Designing a minibinder for the uDENN domain of DENN domain-containing protein 2C

The target is the uDENN domain of human DENN domain-containing protein 2C.

Target sequence: ELFVVVSLQKKPSGISYIPQVIQQFPGKDDHGYKQSKDMEERLKVIPKFCFPDSKDWMPTSELKSETFSFVLTGEDGSRWFGYCKKLLPVGKGKRLPEVYCMVSRLGCFNLFSKILDEVEKRREMSPALVYPFMRSVMEAPFPAPGRTIT

Starting binder sequence: GKLRKVMDKDELRLEDENGSVLRFVVEGDNVFMSYYDAKKGRLGFTAIVPLDEAEQYVDDLLKGSQDDEFFRNNADEIREHIREFLKLQ

The predicted pose of the binder on its target:
Amino acid sequence: ELFVVVSLQKKPSGISYIPQVIQQFPGKDDHGYKQSKDMEERLKVIPKFCFPDSKDWMPTSELKSETFSFVLTGEDGSRWFGYCKKLLPVGKGKRLPEVYCMVSRLGCFNLFSKILDEVEKRREMSPALVYPFMRSVMEAPFPAPGRTIT
Amino acid sequence: GKLRKVMDKDELRLEDENGSVLRFVVEGDNVFMSYYDAKKGRLGFTAIVPLDEAEQYVDDLLKGSQDDEFFRNNADEIREHIREFLKLQ
């Protein structure tokens, strides 16, 4: 499936913030450079589902970590689940919240919540360590009987 | 390993003999990163990183990606080239 990180980015105007994908695995560019139209449309809407309340589109100094999910319905009636963990990187003063989102056809909240807990641990060490962890998760037989993320 | 490098003020592109590509593009105060994994025939990831955090991000990425032959074999060259690229900014 797909893993994305959404955070707030200042608009080119410099006045306000909007949610945007800041990290993606696998990348949006499939080397043949022809992405499906469905993929492009999903990527456009995911940021708003990750930050559904526009009153929260600003830097903040405090944020309670939370896990939540959403459902996307495709044009053919297919259902995709987004499993999200919203967190505020450790630091002083106002920082930008980040939402770590796994998109899957599998309706398996407990599994994805555990994966996102591990993602949070890697993020707290460094944002650059999220990709290697997610690579190992997505290259494993997933979901496999007895497979755990530890 | 020996990387093929293309570099100007806005972009750094590093390619190995297998066709894997690590790319950096500066956009304002950010760097857009992408990694294409030729052995897997797919994009590994993309990321947007603040320009002033990019060197540390790459160092952490290299330390955390030792199981990927591209990053393991080319770590010193990648560090050298990103430092050179960031000095142009």

Every structure and binding effect described here is a computed prediction, not a measurement.

What does Gly44Ile/Phe45Gln do to the starting binder, the first parent sequence? Both positions lie in a binder strand, where Gly44 grazes target Gln24 through Gly27 and Tyr131, and Phe45 rests against that tyrosine.

Result: The variant ranks far worse, and no reliable bound arrangement emerges. A branched side chain may crowd position 44, or glutamine may be too polar to replace the phenyl ring; the two effects cannot be separated.

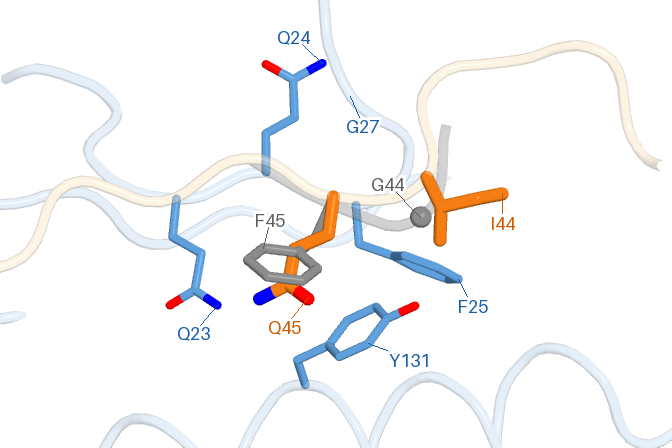
Gly44Ile/Phe45Gln near target Gln24, Phe25 and Tyr131, with old side chains in gray, new ones in orange and target residues in blue. Here and below, any dashes link polar atoms that lie close in one sampled model; a bond that most other predictions lack is treated as absent in the text.

How does Tyr57His/Leu61Tyr fare? In the binder's first helix, Tyr57 lies against target Pro127 and Ala128, while Leu61 just reaches target Ala128 and Tyr131.

Result: Predicted binding is greatly reduced, and the binder's placement becomes uncertain. This largely nonpolar patch may suit neither a smaller, more polar histidine at 57 nor a bulkier ring at 61, though either alone could be responsible.

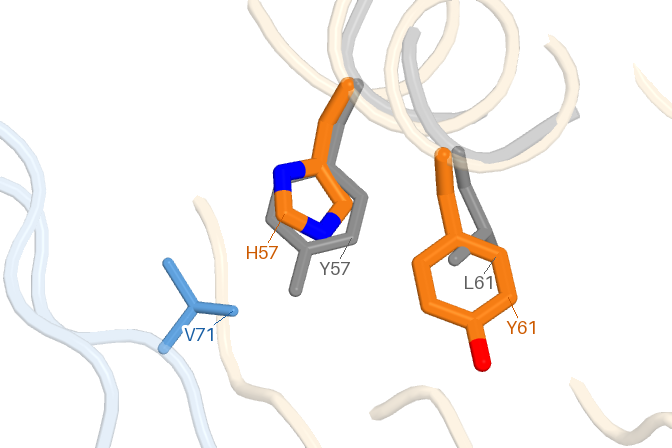
Tyr57His/Leu61Tyr with target Val71, the parent overlaid on the variant's pose.

What happens with Asp60His? Asp60, in the same binder helix, touches and hydrogen-bonds to Ser126 in a target loop.

Result: It scores below the parent sequence. His60 keeps both interactions, and binder Tyr36 even gains a hydrogen bond to target Tyr33, so the contacts do not explain the drop.

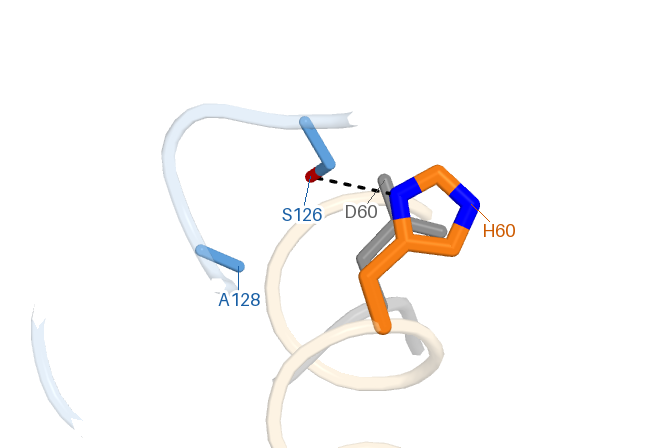
Asp60His beside target Ser126 and Ala128.

Does Glu11Val make a difference? Glu11 sits in the binder's second strand and has no lasting contact with the target.

Result: Predicted binding is essentially unchanged, and the parent stays. Val11 also makes no steady contact, which probably explains the tolerance, although contacts shift elsewhere.

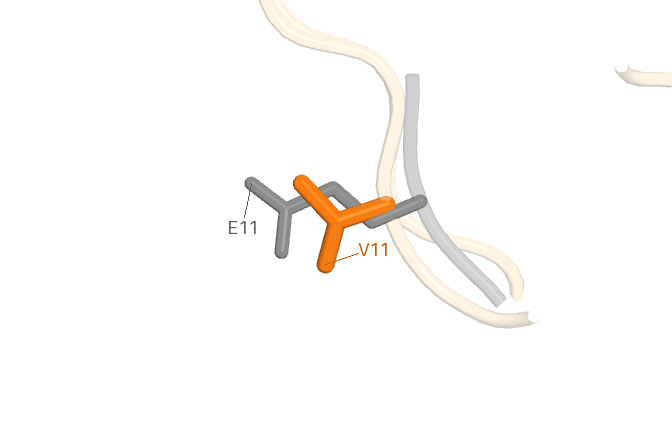
Glu11Val, with no target residue near enough to show.

What follows from Asp37Glu? Asp37, in the binder's fourth strand, only brushes target Arg135.

Result: The variant ranks about level with the parent and is not kept. The longer Glu37 forms a salt bridge with target Arg135 and a hydrogen bond to target Tyr131. It also approaches the negative charge of target Glu139, and repulsion may cancel those gains.

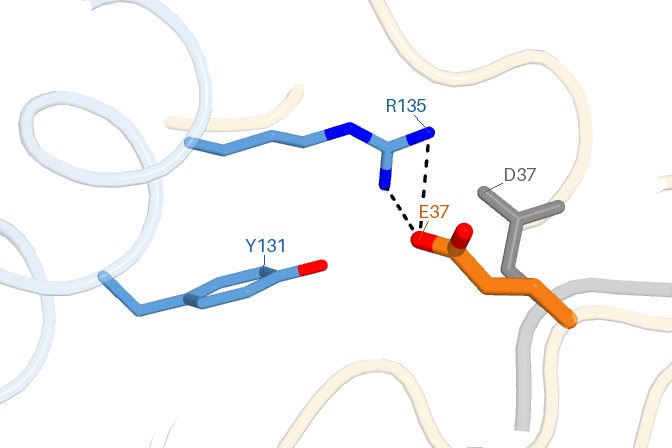
Asp37Glu with target Tyr131 and Arg135.

How does Gly44Asp/Ile48Leu/Gln66Pro compare? Binder Gly44 skims the target around Phe25 and Tyr131. Binder Ile48 leans on target Ile22 and shares a backbone hydrogen bond with it, while Gln66, in a binder loop, has no steady partner on the target.

Result: Predicted affinity rises, and this variant becomes the parent sequence. Asp44 touches and hydrogen-bonds to target Tyr131, Leu48 preserves the old contacts, and Pro66 adds none. Binder Arg42 also meets target Pro26. A short carboxylate is a good partner for a tyrosine hydroxyl, making Asp44 a plausible contributor, but no mutation here is tested alone.

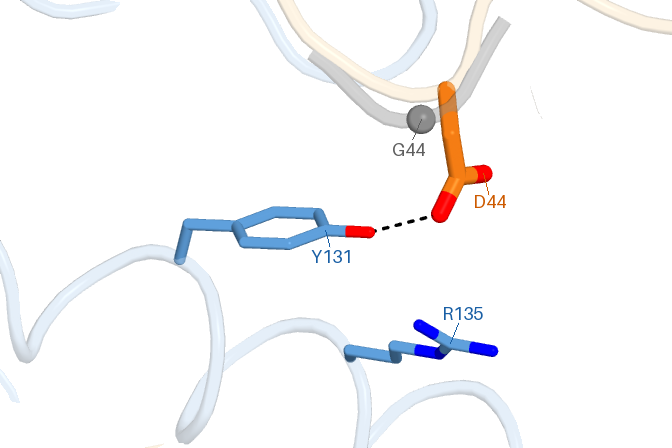
Gly44Asp with target Tyr131 and Arg135.

What is the effect of Asp44Ala/Thr46Ser? Binder Asp44 hydrogen-bonds to target Tyr131, and Thr46, in the same strand, pairs its backbone with that of target Gln24.

Result: It ranks slightly worse. Ala44 still touches target Tyr131 but loses the hydrogen bond, and a salt bridge from binder Asp37 to target Arg135 disappears. Ser46 keeps the backbone pairing, contacts target Gly27 and hydrogen-bonds to the backbone of target Lys28, perhaps softening these losses.

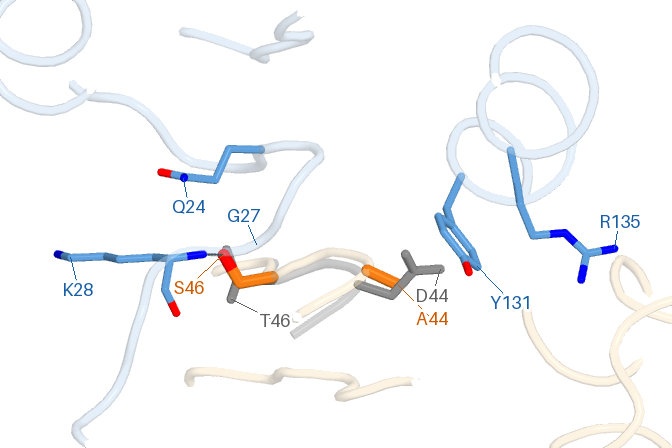
Asp44Ala/Thr46Ser among target Gln24, Gly27, Lys28 and Tyr131.

Where does Leu3Ile/Leu14Ile/Ala47Val rank? Binder Leu3, in a loop, and Leu14, in the second strand, have no consistent target contacts. Ala47, in the pairing strand, sits against target Gln23.

Result: It scores about the same as the parent, which is retained. Val47 still meets target Gln23, and neither isoleucine engages the target. Position 47 appears to have room for a modest enlargement.

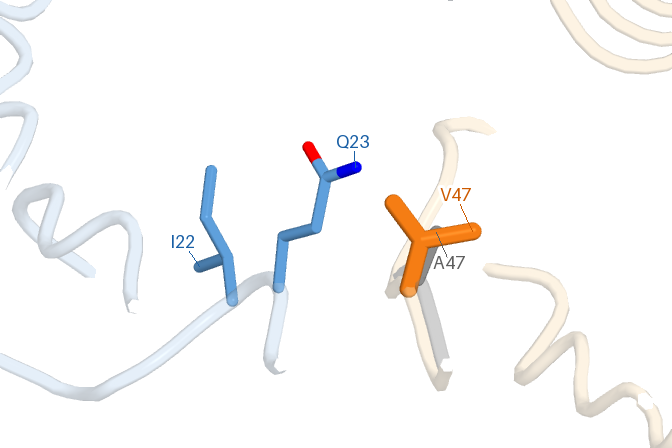
Ala47Val beside target Ile22 and Gln23.

What about Asp10Lys/Leu43Pro/Ile82Leu? Binder Leu43, in the pairing strand, lies on target Gly27 and hydrogen-bonds to it through the backbone. Neither Asp10, in a binder loop, nor Ile82, in the second helix, steadily touches the target.

Result: Predicted binding is about unchanged, and the mutations are not carried forward. Pro43 keeps the old contacts and adds target Asp29 and Tyr33, while the other two positions stay uninvolved. Proline has no amide hydrogen, so the backbone bond presumably uses its carbonyl, which may explain the tolerance.

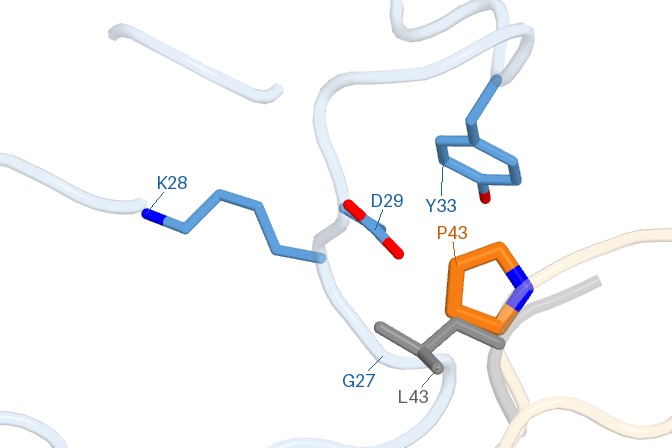
Leu43Pro with target Gly27, Asp29 and Tyr33.

How does the binder respond to Asp44Ile/Ala47Ile/Tyr57Phe? In the parent, Asp44 hydrogen-bonds to target Tyr131, Ala47 touches target Gln23, and Tyr57 covers target Pro127 and Ala128.

Result: Predicted affinity falls sharply. Ile44 gains a backbone bond to target Gly27 and touches target Tyr131 without hydrogen-bonding to it. Ile47 reaches target Phe25 as well as Gln23, and Phe57 keeps the tyrosine's contacts, but binder Leu61 loses target Pro132. The Ala44 variant gives up the same hydrogen bond at little cost, so branched bulk or the missing hydroxyl at 57 may matter too.

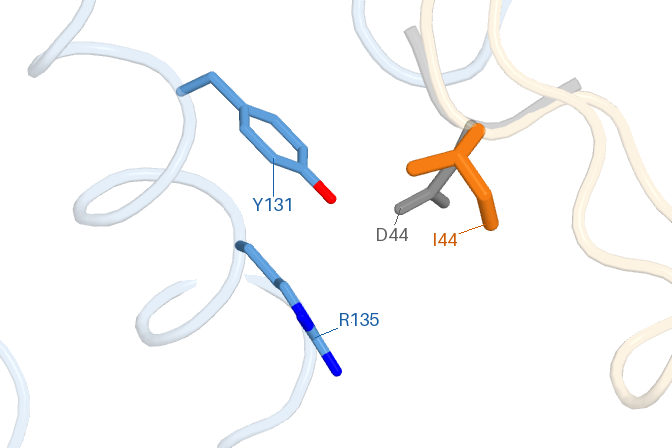
Asp44Ile with target Tyr131 and Arg135.

What does Phe45Tyr/Thr46Ile/Ala47Lys bring? Along the binder's pairing strand, Phe45 contacts target Phe25 and Tyr131, Thr46 bonds to the backbone of target Gln24, and Ala47 meets target Gln23.

Result: The variant scores far below the parent, with no dependable model of the complex. Three larger side chains in a row, one of them charged, may prevent the strands from pairing.

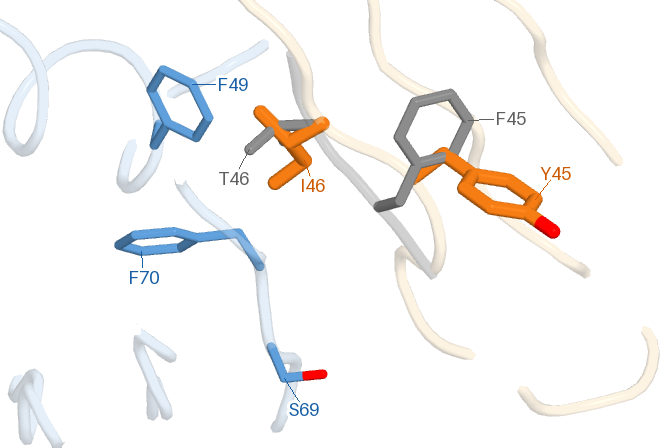
Phe45Tyr/Thr46Ile with target Phe49, Ser69 and Phe70, the parent overlaid on the variant's pose.

How does Leu43Trp perform? Binder Leu43 rests on target Gly27, and their backbones share a hydrogen bond.

Result: Predicted binding is improved, giving a new parent sequence. Trp43 retains both interactions and adds a hydrogen bond to target Asp30. As the only mutation, it earns the credit. The likely reason is that its indole offers this polar loop both a broad surface and a hydrogen-bond donor.

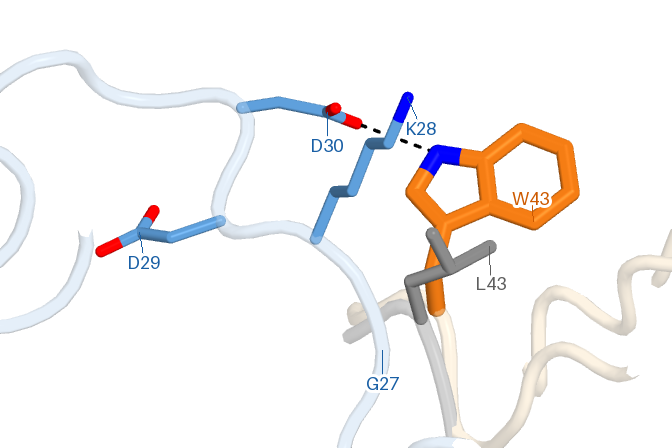
Leu43Trp beside target Gly27, Lys28, Asp29 and Asp30.

What comes of Phe45Leu/Leu48Tyr? Binder Phe45 presses on target Tyr131, and Leu48 touches target Ile22 and pairs with its backbone.

Result: This variant ranks slightly better and takes over as parent. Leu45 contacts target Gln23 as well as Tyr131, and Tyr48 preserves both interactions with target Ile22. Binder Thr46 now touches target Gly27 and bonds to the backbone of target Lys28, while binder Asp37 loses its salt bridge to target Arg135. The strand may settle a little more snugly, through either mutation or both.

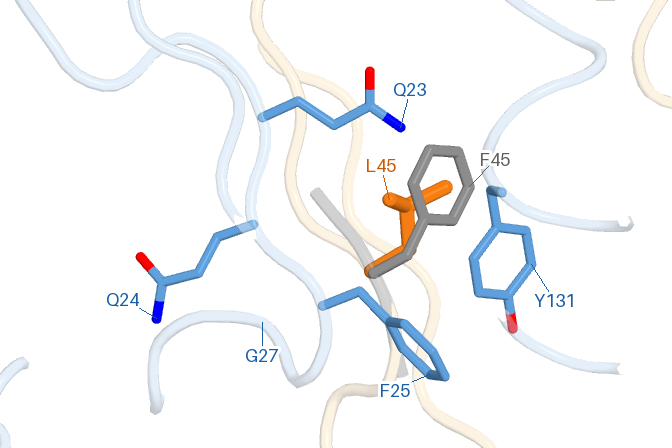
Phe45Leu among target Gln23, Phe25 and Tyr131.

How does Asp44Gln/Thr46Leu/Ala47Asn fare? Binder Asp44 touches target Phe25 and hydrogen-bonds to target Tyr131, near the like charge of target Glu139. Binder Thr46 engages target Gln24, Gly27 and Lys28, and Ala47 sits on target Gln23.

Result: It ranks far worse, and the binder can no longer be placed with confidence. Leucine lacks threonine's hydroxyl, and all three side chains grow, which may disrupt the strand's fit despite removing a possible charge repulsion.

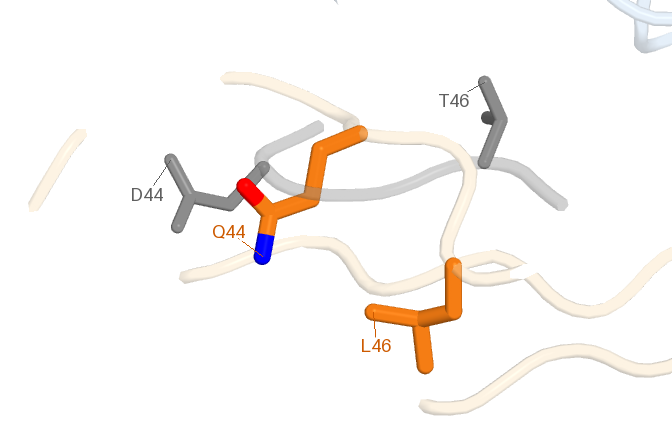
Asp44Gln/Thr46Leu, the parent overlaid on the variant's pose, with no target residue near enough to show.

The best design carries Leu43Trp/Gly44Asp/Phe45Leu/Ile48Tyr/Gln66Pro. It ranks far better than the start, and its interface is predicted with confidence.

Final binder sequence: GKLRKVMDKDELRLEDENGSVLRFVVEGDNVFMSYYDAKKGRWDLTAYVPLDEAEQYVDDLLKGSPDDEFFRNNADEIREHIREFLKLQ

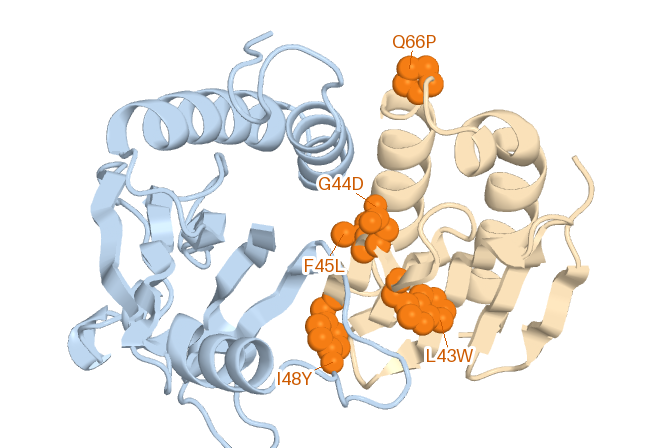
The final complex, with the target in pale blue, the binder in pale orange and side chains that differ from the start as orange spheres.

The predictions favor a binder strand, spanning positions 43 to 48, whose backbone pairs with target Ile22, Gln24 and Gly27. The clearest side-chain gain is tryptophan at 43, beside the target's acidic loop. Evidence from combined mutations supports aspartate at 44 and leucine or phenylalanine at 45 against target Tyr131, a small hydroxyl-bearing residue at 46, alanine or valine at 47, and tyrosine or leucine at 48 against target Ile22.

Beyond the strand, the favored design keeps Tyr57 and Leu61 on the nonpolar surface of target Pro127, Ala128 and Pro132, and aspartate rather than histidine at 60 beside target Ser126. Binder Asp68 and Lys40 supply opposite charges for target Arg135 and Glu139, respectively. The predictions disfavor combinations that put isoleucine or glutamine at 44, larger nonpolar residues at 46, or isoleucine, lysine or asparagine at 47, as well as those that replace Tyr57, although none of these changes is tested alone.